Designing an antibody Fv against YafQ

The starting design is an antibody Fv modelled against a largely helical surface of YafQ, an mRNA interferase toxin from Escherichia coli.

Starting design: VH: QITLKESGPTLVKPTQTLTLTCTFSGFSLSDDGYVFSWIRQPPGKALEWLASIRARVRNSYNPSLKSRLTVTKDTSKNQVVLTMTNMDPVDTATYYCARFLVFELEYWGQGTLVTVSS VL: DIQMTQSPSSLSTSVGDRVTITCRASQDVIGFVAWYQQKPGKAPKLLIYDFFNVQSGVASRFSGSGSGTDFTFTISSLQPEDVATYFCQQVYNLRPTFGQGTKLEIK

Target: MIQRDIEYSGQFSKDVKLAQKRHKDMNKLKYLMTLLINNTLPLPAVYKDHPLQSSWKGYRDAHVEPDWILIYKLTDKLLRFERTGTHAALFG

Structure prediction before any mutation:
């Protein structure tokens, strides 16, 4: 059975606090994070989980909402939460 | 409605093994977003996390107690079971099972006091 | 493990007073901090989640705030039914840890 180290980037921490202050439904983000932590893969299709390219190579994008995404890295040993926010804020 | 109830012995002798059962209703273990935890509280002292069961990863254990703890689940009976070996009077506490709704302990059992004495 | 250092350990004050309890996390816990009320012989009751969100059904006099690793729980006007022990909790790293608790009493 798998067991990964969990990491959060410093900017992810800031992104989460911003989402909280903007009164986003944090239970949606936390549920998606719990599925990843619990190794529930593949993610349900509603999250539109997919690999990222170019400067984000090695990372994945999953959608908490249509314009609220989670950028994360997943290997056999590591789950790292890198960013969360709107497309504009993250890819702008 | 989600409910949790602890059951098991209330008096245990030193060196014996404690087995506690948490019986739950109102949700299914087929939901991969669950975390069940065992937590204890010695009289007048802080809560101490013991162990957690998650859907598809190894169970996690408090490192200071890991050699003494085992948690298992029985999906057909809606039960989570804690086993703690080599009990000692310092292990006297109220034992709770609880479910994280995502990251918060929203659902708690009523707790069961386990006294360890000769 | 992440330490949650809570203060004060006990507090005795008057009905109507403002009560403030603090927790400091030993590292960044990204704001997934909760506050609980526990009355003697009872299971803890969740009051505050995500450091500032008040749980449904909880009185408006209870609030939470935080900055960095410092988190604050406030009762704006203490009531007799608020006599209890209060504690914080982090859940950020899969190993929940709890503050030592603050025993709140009325003078």
């Amino acid at each position: 059975m798998i067991q990964r180290d969990i990491e959060y980037s410093g900017q992810f921490s800031k992104d989460v606090k911003l989402a909280q202050k903007r009164h986003k439904d944090m239970n949606k983000l936390k549920y998606l994070m719990t599925l990843l932590i619990n190794n529930t893969l593949p993610l349900p299709a509603v999250y539109k989980d997919h690999p990222l390219q170019s400067s984000w190579k090695g990372y994945r994008d999953a959608h908490v909402e249509p314009d609220w995404i989670l950028i994360y890295k997943l290997t056999d040993k590591l789950l790292r939460f890198e960013r969360t926010g709107t497309h504009a804020a993250l890819f702008g | 409605q989600i409910t949790l109830k602890e059951s098991g012995p209330t008096l245990v002798k030193p060196t014996q093994t404690l087995t506690l059962t948490c019986t739950f209703s109102g949700f299914s273990l087929s939901d991969d977003g669950y975390v069940f935890s065992w937590i204890r509280q010695p009289p007048g002292k802080a809560l101490e996390w013991l162990a957690s069961i998650r859907a598809r990863v190894r169970n996690s254990y408090n490192p200071s107690l890991k050699s003494r703890l085992t948690v298992t689940k029985d999906t057909s009976k809606n039960q989570v079971v804690l086993t703690m070996t080599n009990m000692d009077p310092v292990d006297t506490a109220t034992y709770y099972c609880a479910r994280f709704l995502v990251f918060e302990l929203e659902y708690w059992g009523q707790g069961t006091l386990v006294t360890v004495s000769s | 493990d992440i330490q949650m250092t809570q203060s004060p350990s006990s507090l005795s004050t008057s009905v109507g007073d403002r009560v403030t309890i603090t927790c400091r996390a030993s590292q960044d816990v990204i704001g997934f901090v909760a506050w609980y009320q526990q009355k003697p012989g009872k299971a803890p009751k969740l009051l505050i989640y995500d450091f500032f969100n008040v749980q449904s059904g909880v009185a408006s006099r209870f609030s939470g705030s935080g900055s960095g690793t410092d988190f604050t729980f406030t009762i704006s006007s203490l009531q007799p039914e608020d006599v209890a022990t209060y504690f914080c909790q982090q859940v950020y790293n899969l190993r929940p840890t709890f503050g030592q608790g603050t025993k709140l009493e009325i003078k």

Binder residues carry H: (heavy chain) or L: (light chain), target residues have no prefix, and numbering is sequential along each chain. Every structure and binding outcome here is computed rather than measured.

CDR-H1 and CDR-H2 gather around N38, with CDR-H2 also reaching the target's N-terminus. CDR-H3 lies against K30, M33 and I37. The light chain covers Y8 and the helix from F12 to Q20, while H:E104 and L:D50 form salt bridges with K30. Each step edits the reference, the best design so far.

Step 1. What do L:F32L and L:Y92V do to complex formation? Result: It is predicted to be strongly disfavoured, so the reference stays. L:F32 in CDR-L1 touches V16, K30 and M33, while L:Y92 in CDR-L3 rests against Y8. Replacing both rings with smaller side chains may remove useful packing, but the variant has no reliable pose to confirm this.

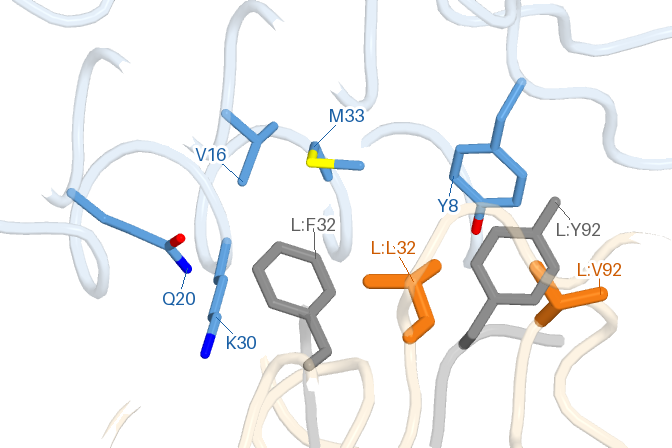
L:F32L and L:Y92V, with old side chains gray, new ones orange, and target residues Y8, V16, Q20, K30 and M33 blue. Each close-up shows one of several predicted models, with close polar atoms joined by dashes; a bond that most other predictions lack is treated as absent in the text.

Step 2. Is H:F103Q deleterious to binding? Result: No, it is predicted to be neutral, and it is not kept. The CDR-H3 phenylalanine covers K30, M33 and I37, whereas glutamine finds no lasting partner. The pose shifts, gaining CDR-H1 contacts with Y31 and T40 while shedding some in CDR-H2, so gains may offset losses.

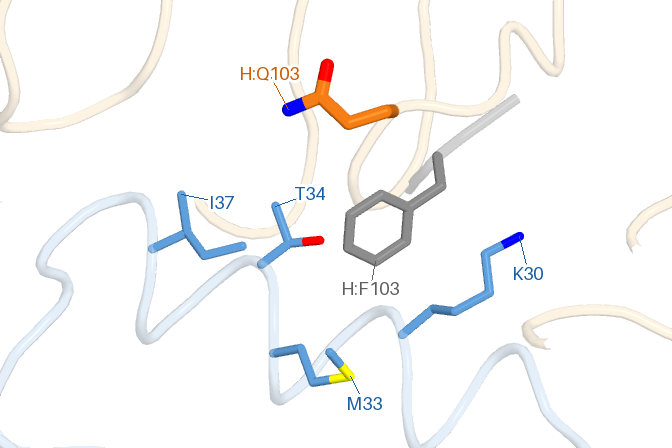
H:F103Q beside K30, M33, T34 and I37.

Step 3. Does binding get worse or better with H:V57Y? Result: Far worse, by prediction, and the edit is dropped. The CDR-H2 valine sits against N38 and N39. With tyrosine the binder cannot be placed with confidence, which suggests that the large ring fits poorly here.

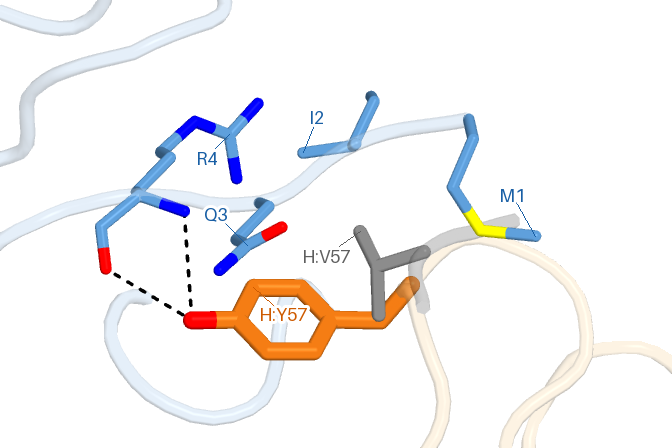
H:V57Y near M1, I2, Q3 and R4, with the old binder laid onto the new pose.

Step 4. Do H:D32G and H:V57A give the target a stronger partner than the reference? Result: No, a weaker one is predicted, and neither is kept. In CDR-H1, glycine retains the backbone hydrogen bond to N38 and trades packing against T40 for a backbone bond. Alanine keeps N38 but loses N39. Reduced packing may be the cost, though the edits cannot be separated.

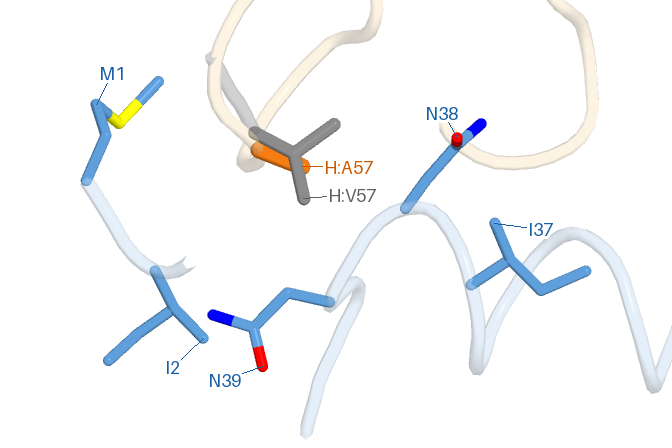
H:V57A beside M1, I2, I37, N38 and N39.

Step 5. Is H:R54W expected to keep, gain or lose binding? Result: It is expected to gain, and the variant becomes the reference. Arginine in CDR-H2 touches and hydrogen-bonds to N38; tryptophan gives up that bond but spans I37 and N38. Covering hydrophobic I37, along with new CDR-H1 contacts to Y31 and T40, plausibly outweighs the backbone bonds lost nearby.

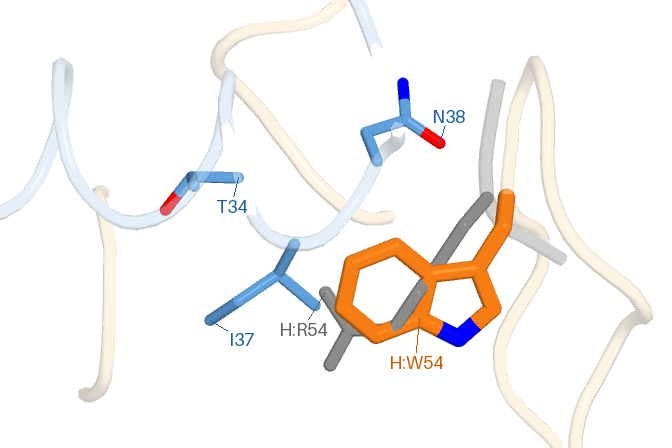
H:R54W beside T34, I37 and N38.

Step 6. How do H:R56N, H:F103L and L:F51G affect complex formation? Result: It is predicted to be slightly favoured, and all three carry forward. The shorter H:N56 still touches N39 and adds hydrogen bonding around N38 and T40, a plausible match for this polar patch. H:L103 keeps K30 but releases M33 and I37, and L:G51 loses a glancing contact with Q20. No single edit can claim the gain.

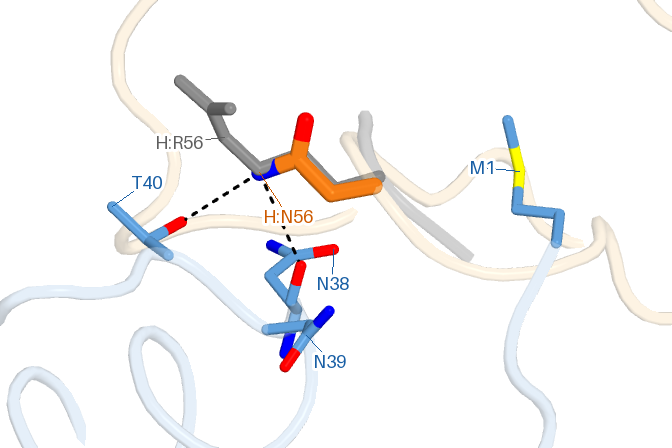
H:R56N beside M1, N38, N39 and T40.

Step 7. Are H:G33W, H:E104Q and L:I30S deleterious to binding? Result: Yes, severely so in the prediction, and the reference stands. H:G33 only grazes Y31, T34 and L35, H:E104 pairs with K30, and L:I30 lies against Y8 and S13. No dependable pose emerges for the variant, so added bulk, lost charge and lost hydrophobic surface all remain possible causes.

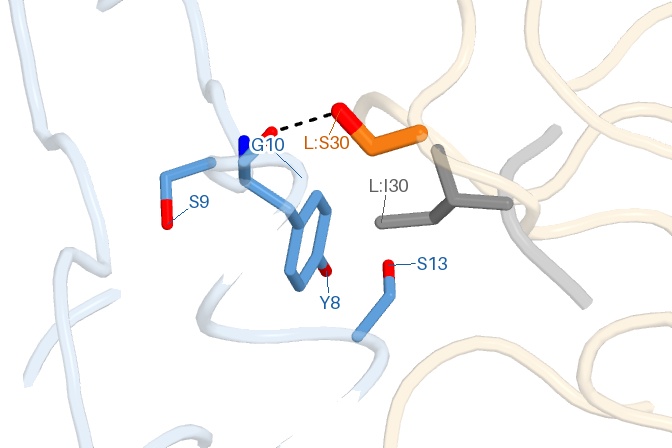
L:I30S beside Y8, S9, G10 and S13.

Step 8. Can you tell whether binding gets worse or better with H:G33M, L:I30V and L:F32L? Result: Much worse, as modelled, so all are discarded. Methionine settles against Y31, and valine adds F12 but loses the backbone bond to S13. L:L32 keeps Y8 without the ring's contact to F12. H:D31 also releases Y31, and H:D32 loses its bond to T40. These mixed changes do not readily explain so large a drop.

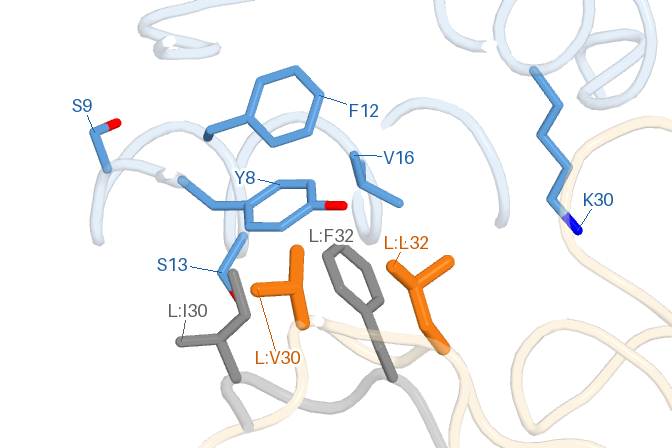
L:I30V and L:F32L beside Y8, F12, S13, V16 and K30.

Step 9. Do H:V102T and L:I30T make a stronger partner? Result: No, an equivalent one is predicted, and the reference is unchanged. H:T102 adds a hydrogen bond to T34, as its hydroxyl allows, but leaves K30. L:T30 retains its backbone bond to S13 while losing packing against Y8 and S13. The changes may roughly cancel.

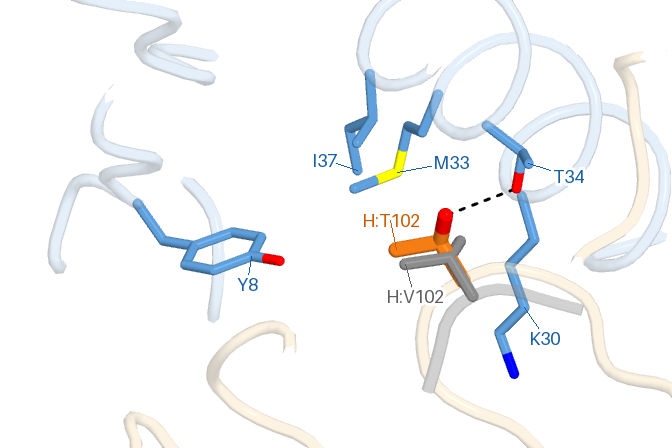
H:V102T beside Y8, K30, M33, T34 and I37.

Step 10. Would H:G33V with L:G31I keep, gain or lose binding? Result: A gain is predicted, and both enter the reference. The glycines, in CDR-H1 and CDR-L1, offer little or no contact. Now H:V33 meets Y31 and L35, and L:I31 reaches V16, Q20 and M26. Moderate hydrophobic side chains appear to fill unused space, although their separate shares are unknown.

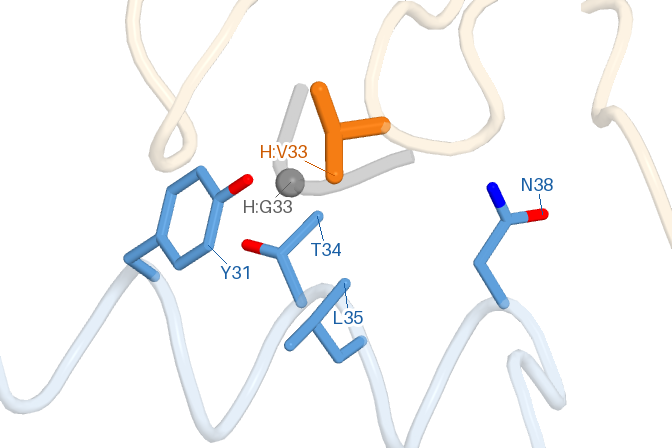
H:G33V beside Y31, T34, L35 and N38.

Step 11. What does H:R58M do to complex formation? Result: It is predicted to leave it unaffected, so arginine stays. Methionine loses the hydrogen bond to Q3 but preserves packing against M1 and Q3 and the backbone pairing with I2. This CDR-H2 position seems to rely more on its backbone and long side chain than on charge.

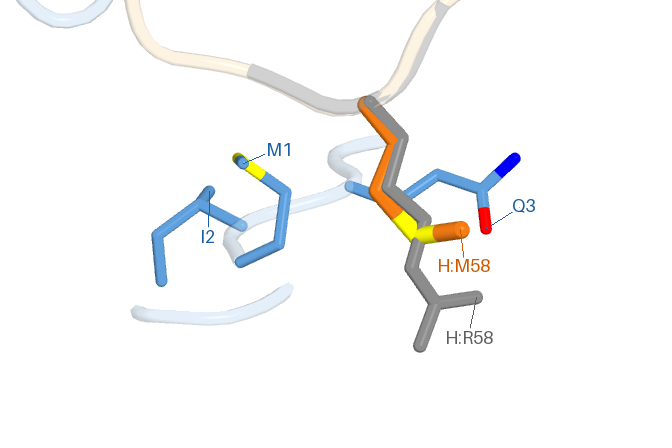
H:R58M beside M1, I2 and Q3.

Step 12. Are H:V102D and L:I30S deleterious to binding? Result: Yes, they are predicted to be, and both are dropped. Aspartate keeps valine's contacts with N27 and Y31 but loses K30, and the salt bridge from H:E104 to K30 disappears too. Serine holds only S13, where isoleucine also covers Y8, V16 and K17. Either loss could matter, and an extra acid near a lysine evidently need not pair with it.

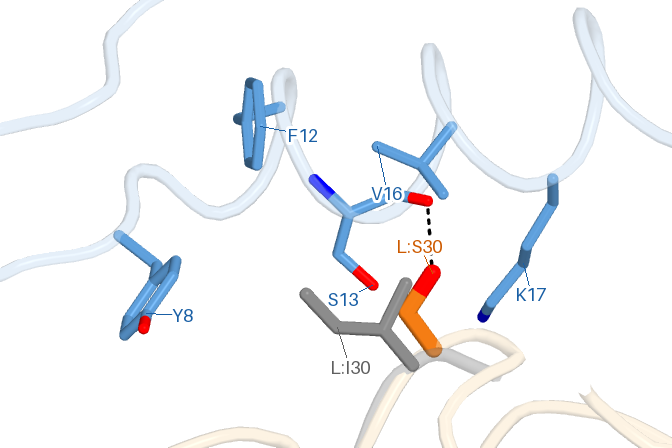
L:I30S beside Y8, F12, S13, V16 and K17.

Step 13. Is binding worse or better with H:L103Q and L:F52I? Result: Better, by prediction, and this variant becomes the reference. Glutamine only brushes K30, where leucine rests against it, and isoleucine in CDR-L2 touches Q20 as phenylalanine does. The contacts do not explain the gain.

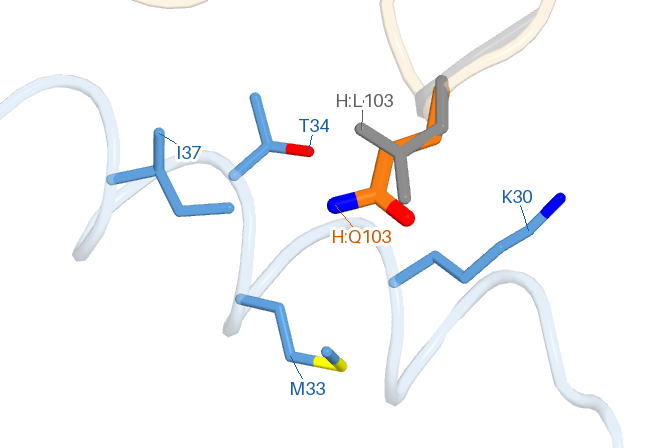
H:L103Q beside K30, M33, T34 and I37.

Step 14. Does L:I31V give the target a stronger partner? Result: No, the computed binding is equivalent, and isoleucine stays. The shorter valine holds Q20 but loses V16, K17 and M26. New contacts from H:N56 and H:Q103 may compensate, or isoleucine's extra reach may simply be dispensable.

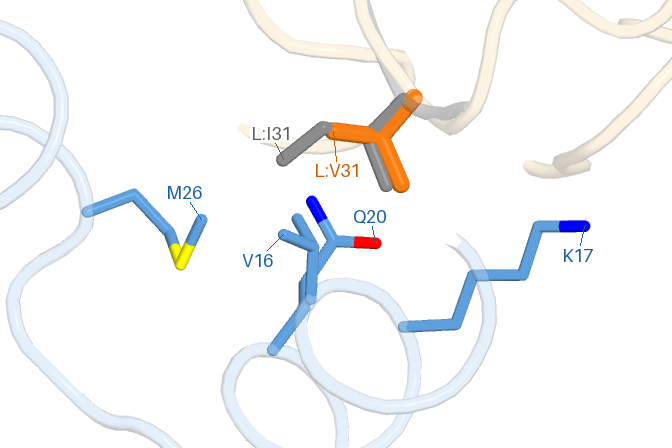
L:I31V beside V16, K17, Q20 and M26.

Step 15. Should we expect H:D32H with L:F32D to keep, gain or lose binding? Result: A loss is expected, and neither carries forward. Histidine lacks the backbone bond that H:D32 makes to N38. L:D32 merely skims K30, against which phenylalanine packs. A short acid may be a poor substitute for a ring along lysine's hydrocarbon stem, though the heavy-chain edit could also be responsible.

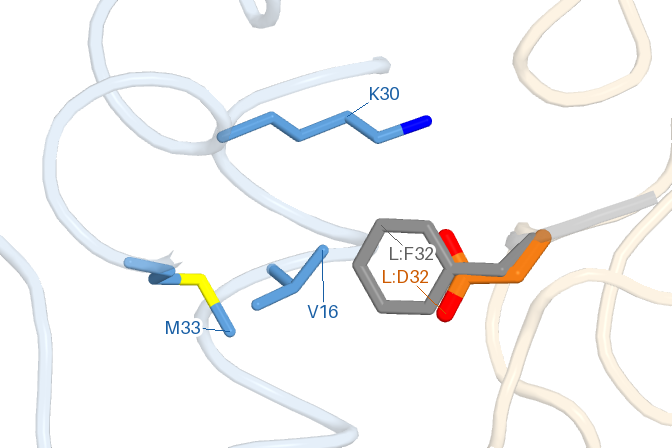
L:F32D beside V16, K30 and M33.

Step 16. How does complex formation respond to H:E104D and L:F32T? Result: It is predicted to be disfavoured, so the reference holds. Aspartate keeps the charge but loses the salt bridge to K30, perhaps for lack of reach, and only grazes N27. Threonine has no stable contact in place of the ring's packing. Both edits thus withdraw from K30.

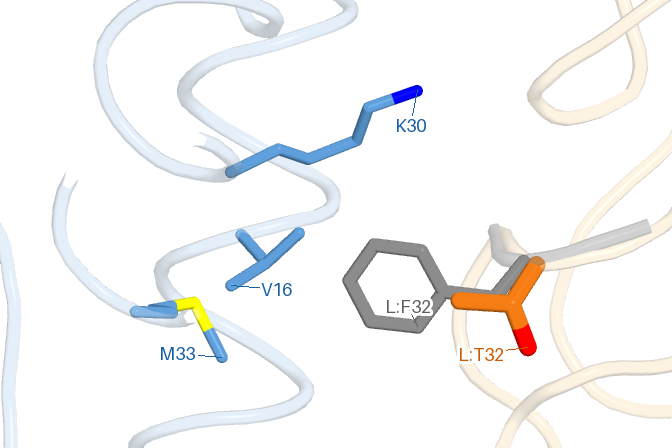
L:F32T beside V16, K30 and M33.

Step 17. Are H:V102Y, L:I31V and L:D50F deleterious to binding? Result: No, they are predicted to be neutral together, and none is kept. Tyrosine extends beyond K30 to M33 and I37, with hydrogen bonds to Y8 and, through its backbone, T34. L:V31 retains only K17. L:F50 exchanges a salt bridge with K30 for contact with M26, and L:D28 loses S13 and K17. Added packing may balance the lost charge pairs.

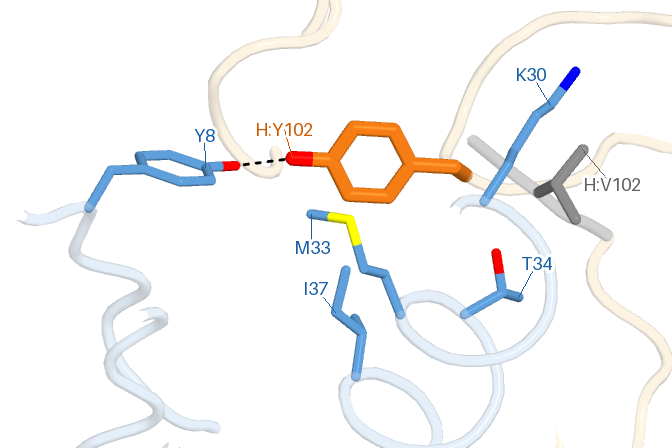
H:V102Y near Y8, K30, M33, T34 and I37, with the old binder laid onto the new pose.

Step 18. Does binding get worse or better with H:D32P and L:N93R? Result: Neither, as modelled, and the reference stays. Proline preserves the backbone bond to N38 and touches T40. In CDR-L3, arginine bonds to the backbone of I6, where asparagine has no regular partner, but L:Y92 loses its backbone bond to Y8. The exchange appears even.

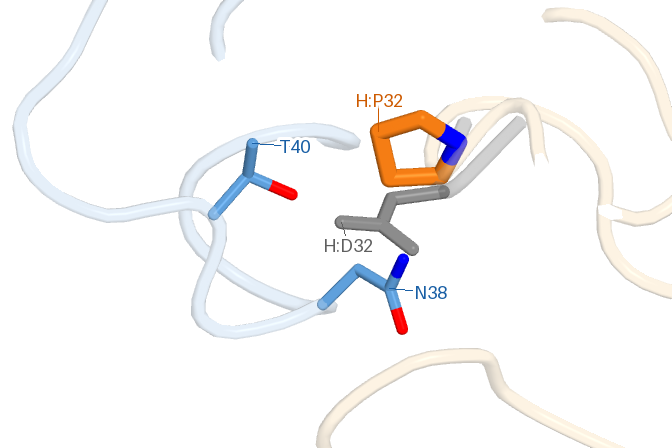
H:D32P beside N38 and T40.

The best design overall comes from step 13. It differs from the start by H:G33V, H:R54W, H:R56N, H:F103Q, L:G31I, L:F51G and L:F52I. Its interface is modelled with confidence, and its predicted binding is far better than that of the starting design.

Final design: VH: QITLKESGPTLVKPTQTLTLTCTFSGFSLSDDVYVFSWIRQPPGKALEWLASIWANVRNSYNPSLKSRLTVTKDTSKNQVVLTMTNMDPVDTATYYCARFLVQELEYWGQGTLVTVSS VL: DIQMTQSPSSLSTSVGDRVTITCRASQDVIIFVAWYQQKPGKAPKLLIYDGINVQSGVASRFSGSGSGTDFTFTISSLQPEDVATYFCQQVYNLRPTFGQGTKLEIK

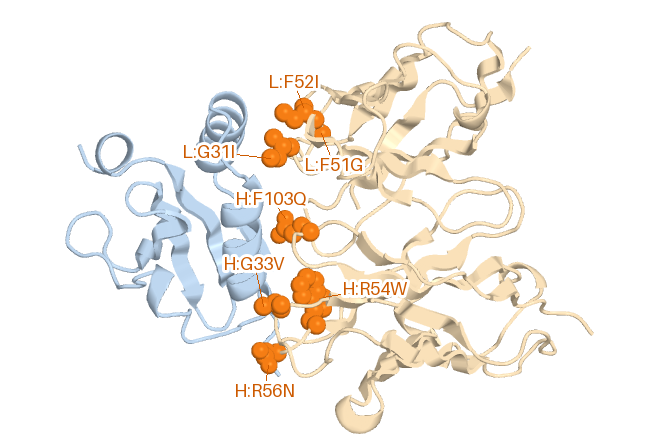
The whole final complex, with the target pale blue, the binder pale orange, and side chains that differ from the start as orange spheres.

The predictions favour hydrophobic cover for YafQ's helices, edged with hydrogen bonds. The clearest case is tryptophan at H:54 against I37 and N38, the only gain traced to a single edit. Modest branched side chains at H:33 and L:31 are favoured as a pair, facing Y31 and the patch around Q20 respectively; isoleucine or valine serves at L:31. Around N38 and the N-terminus, the favoured arrangement has valine at H:57, asparagine at H:56, and backbone hydrogen bonds from H:32 and H:58, both of which tolerate some side-chain change.

At K30, the predictions favour keeping glutamate at H:104 and phenylalanine at L:32. Every variant replacing either fares worse, although each also carries other edits. H:103 needs no aromatic ring, and H:102 accepts threonine or tyrosine in the combinations tried. The predictions argue directly against tyrosine at H:57. On the weaker evidence of combined edits, they also discourage alanine there, large side chains at H:33, serine at L:30 and aspartate at H:102.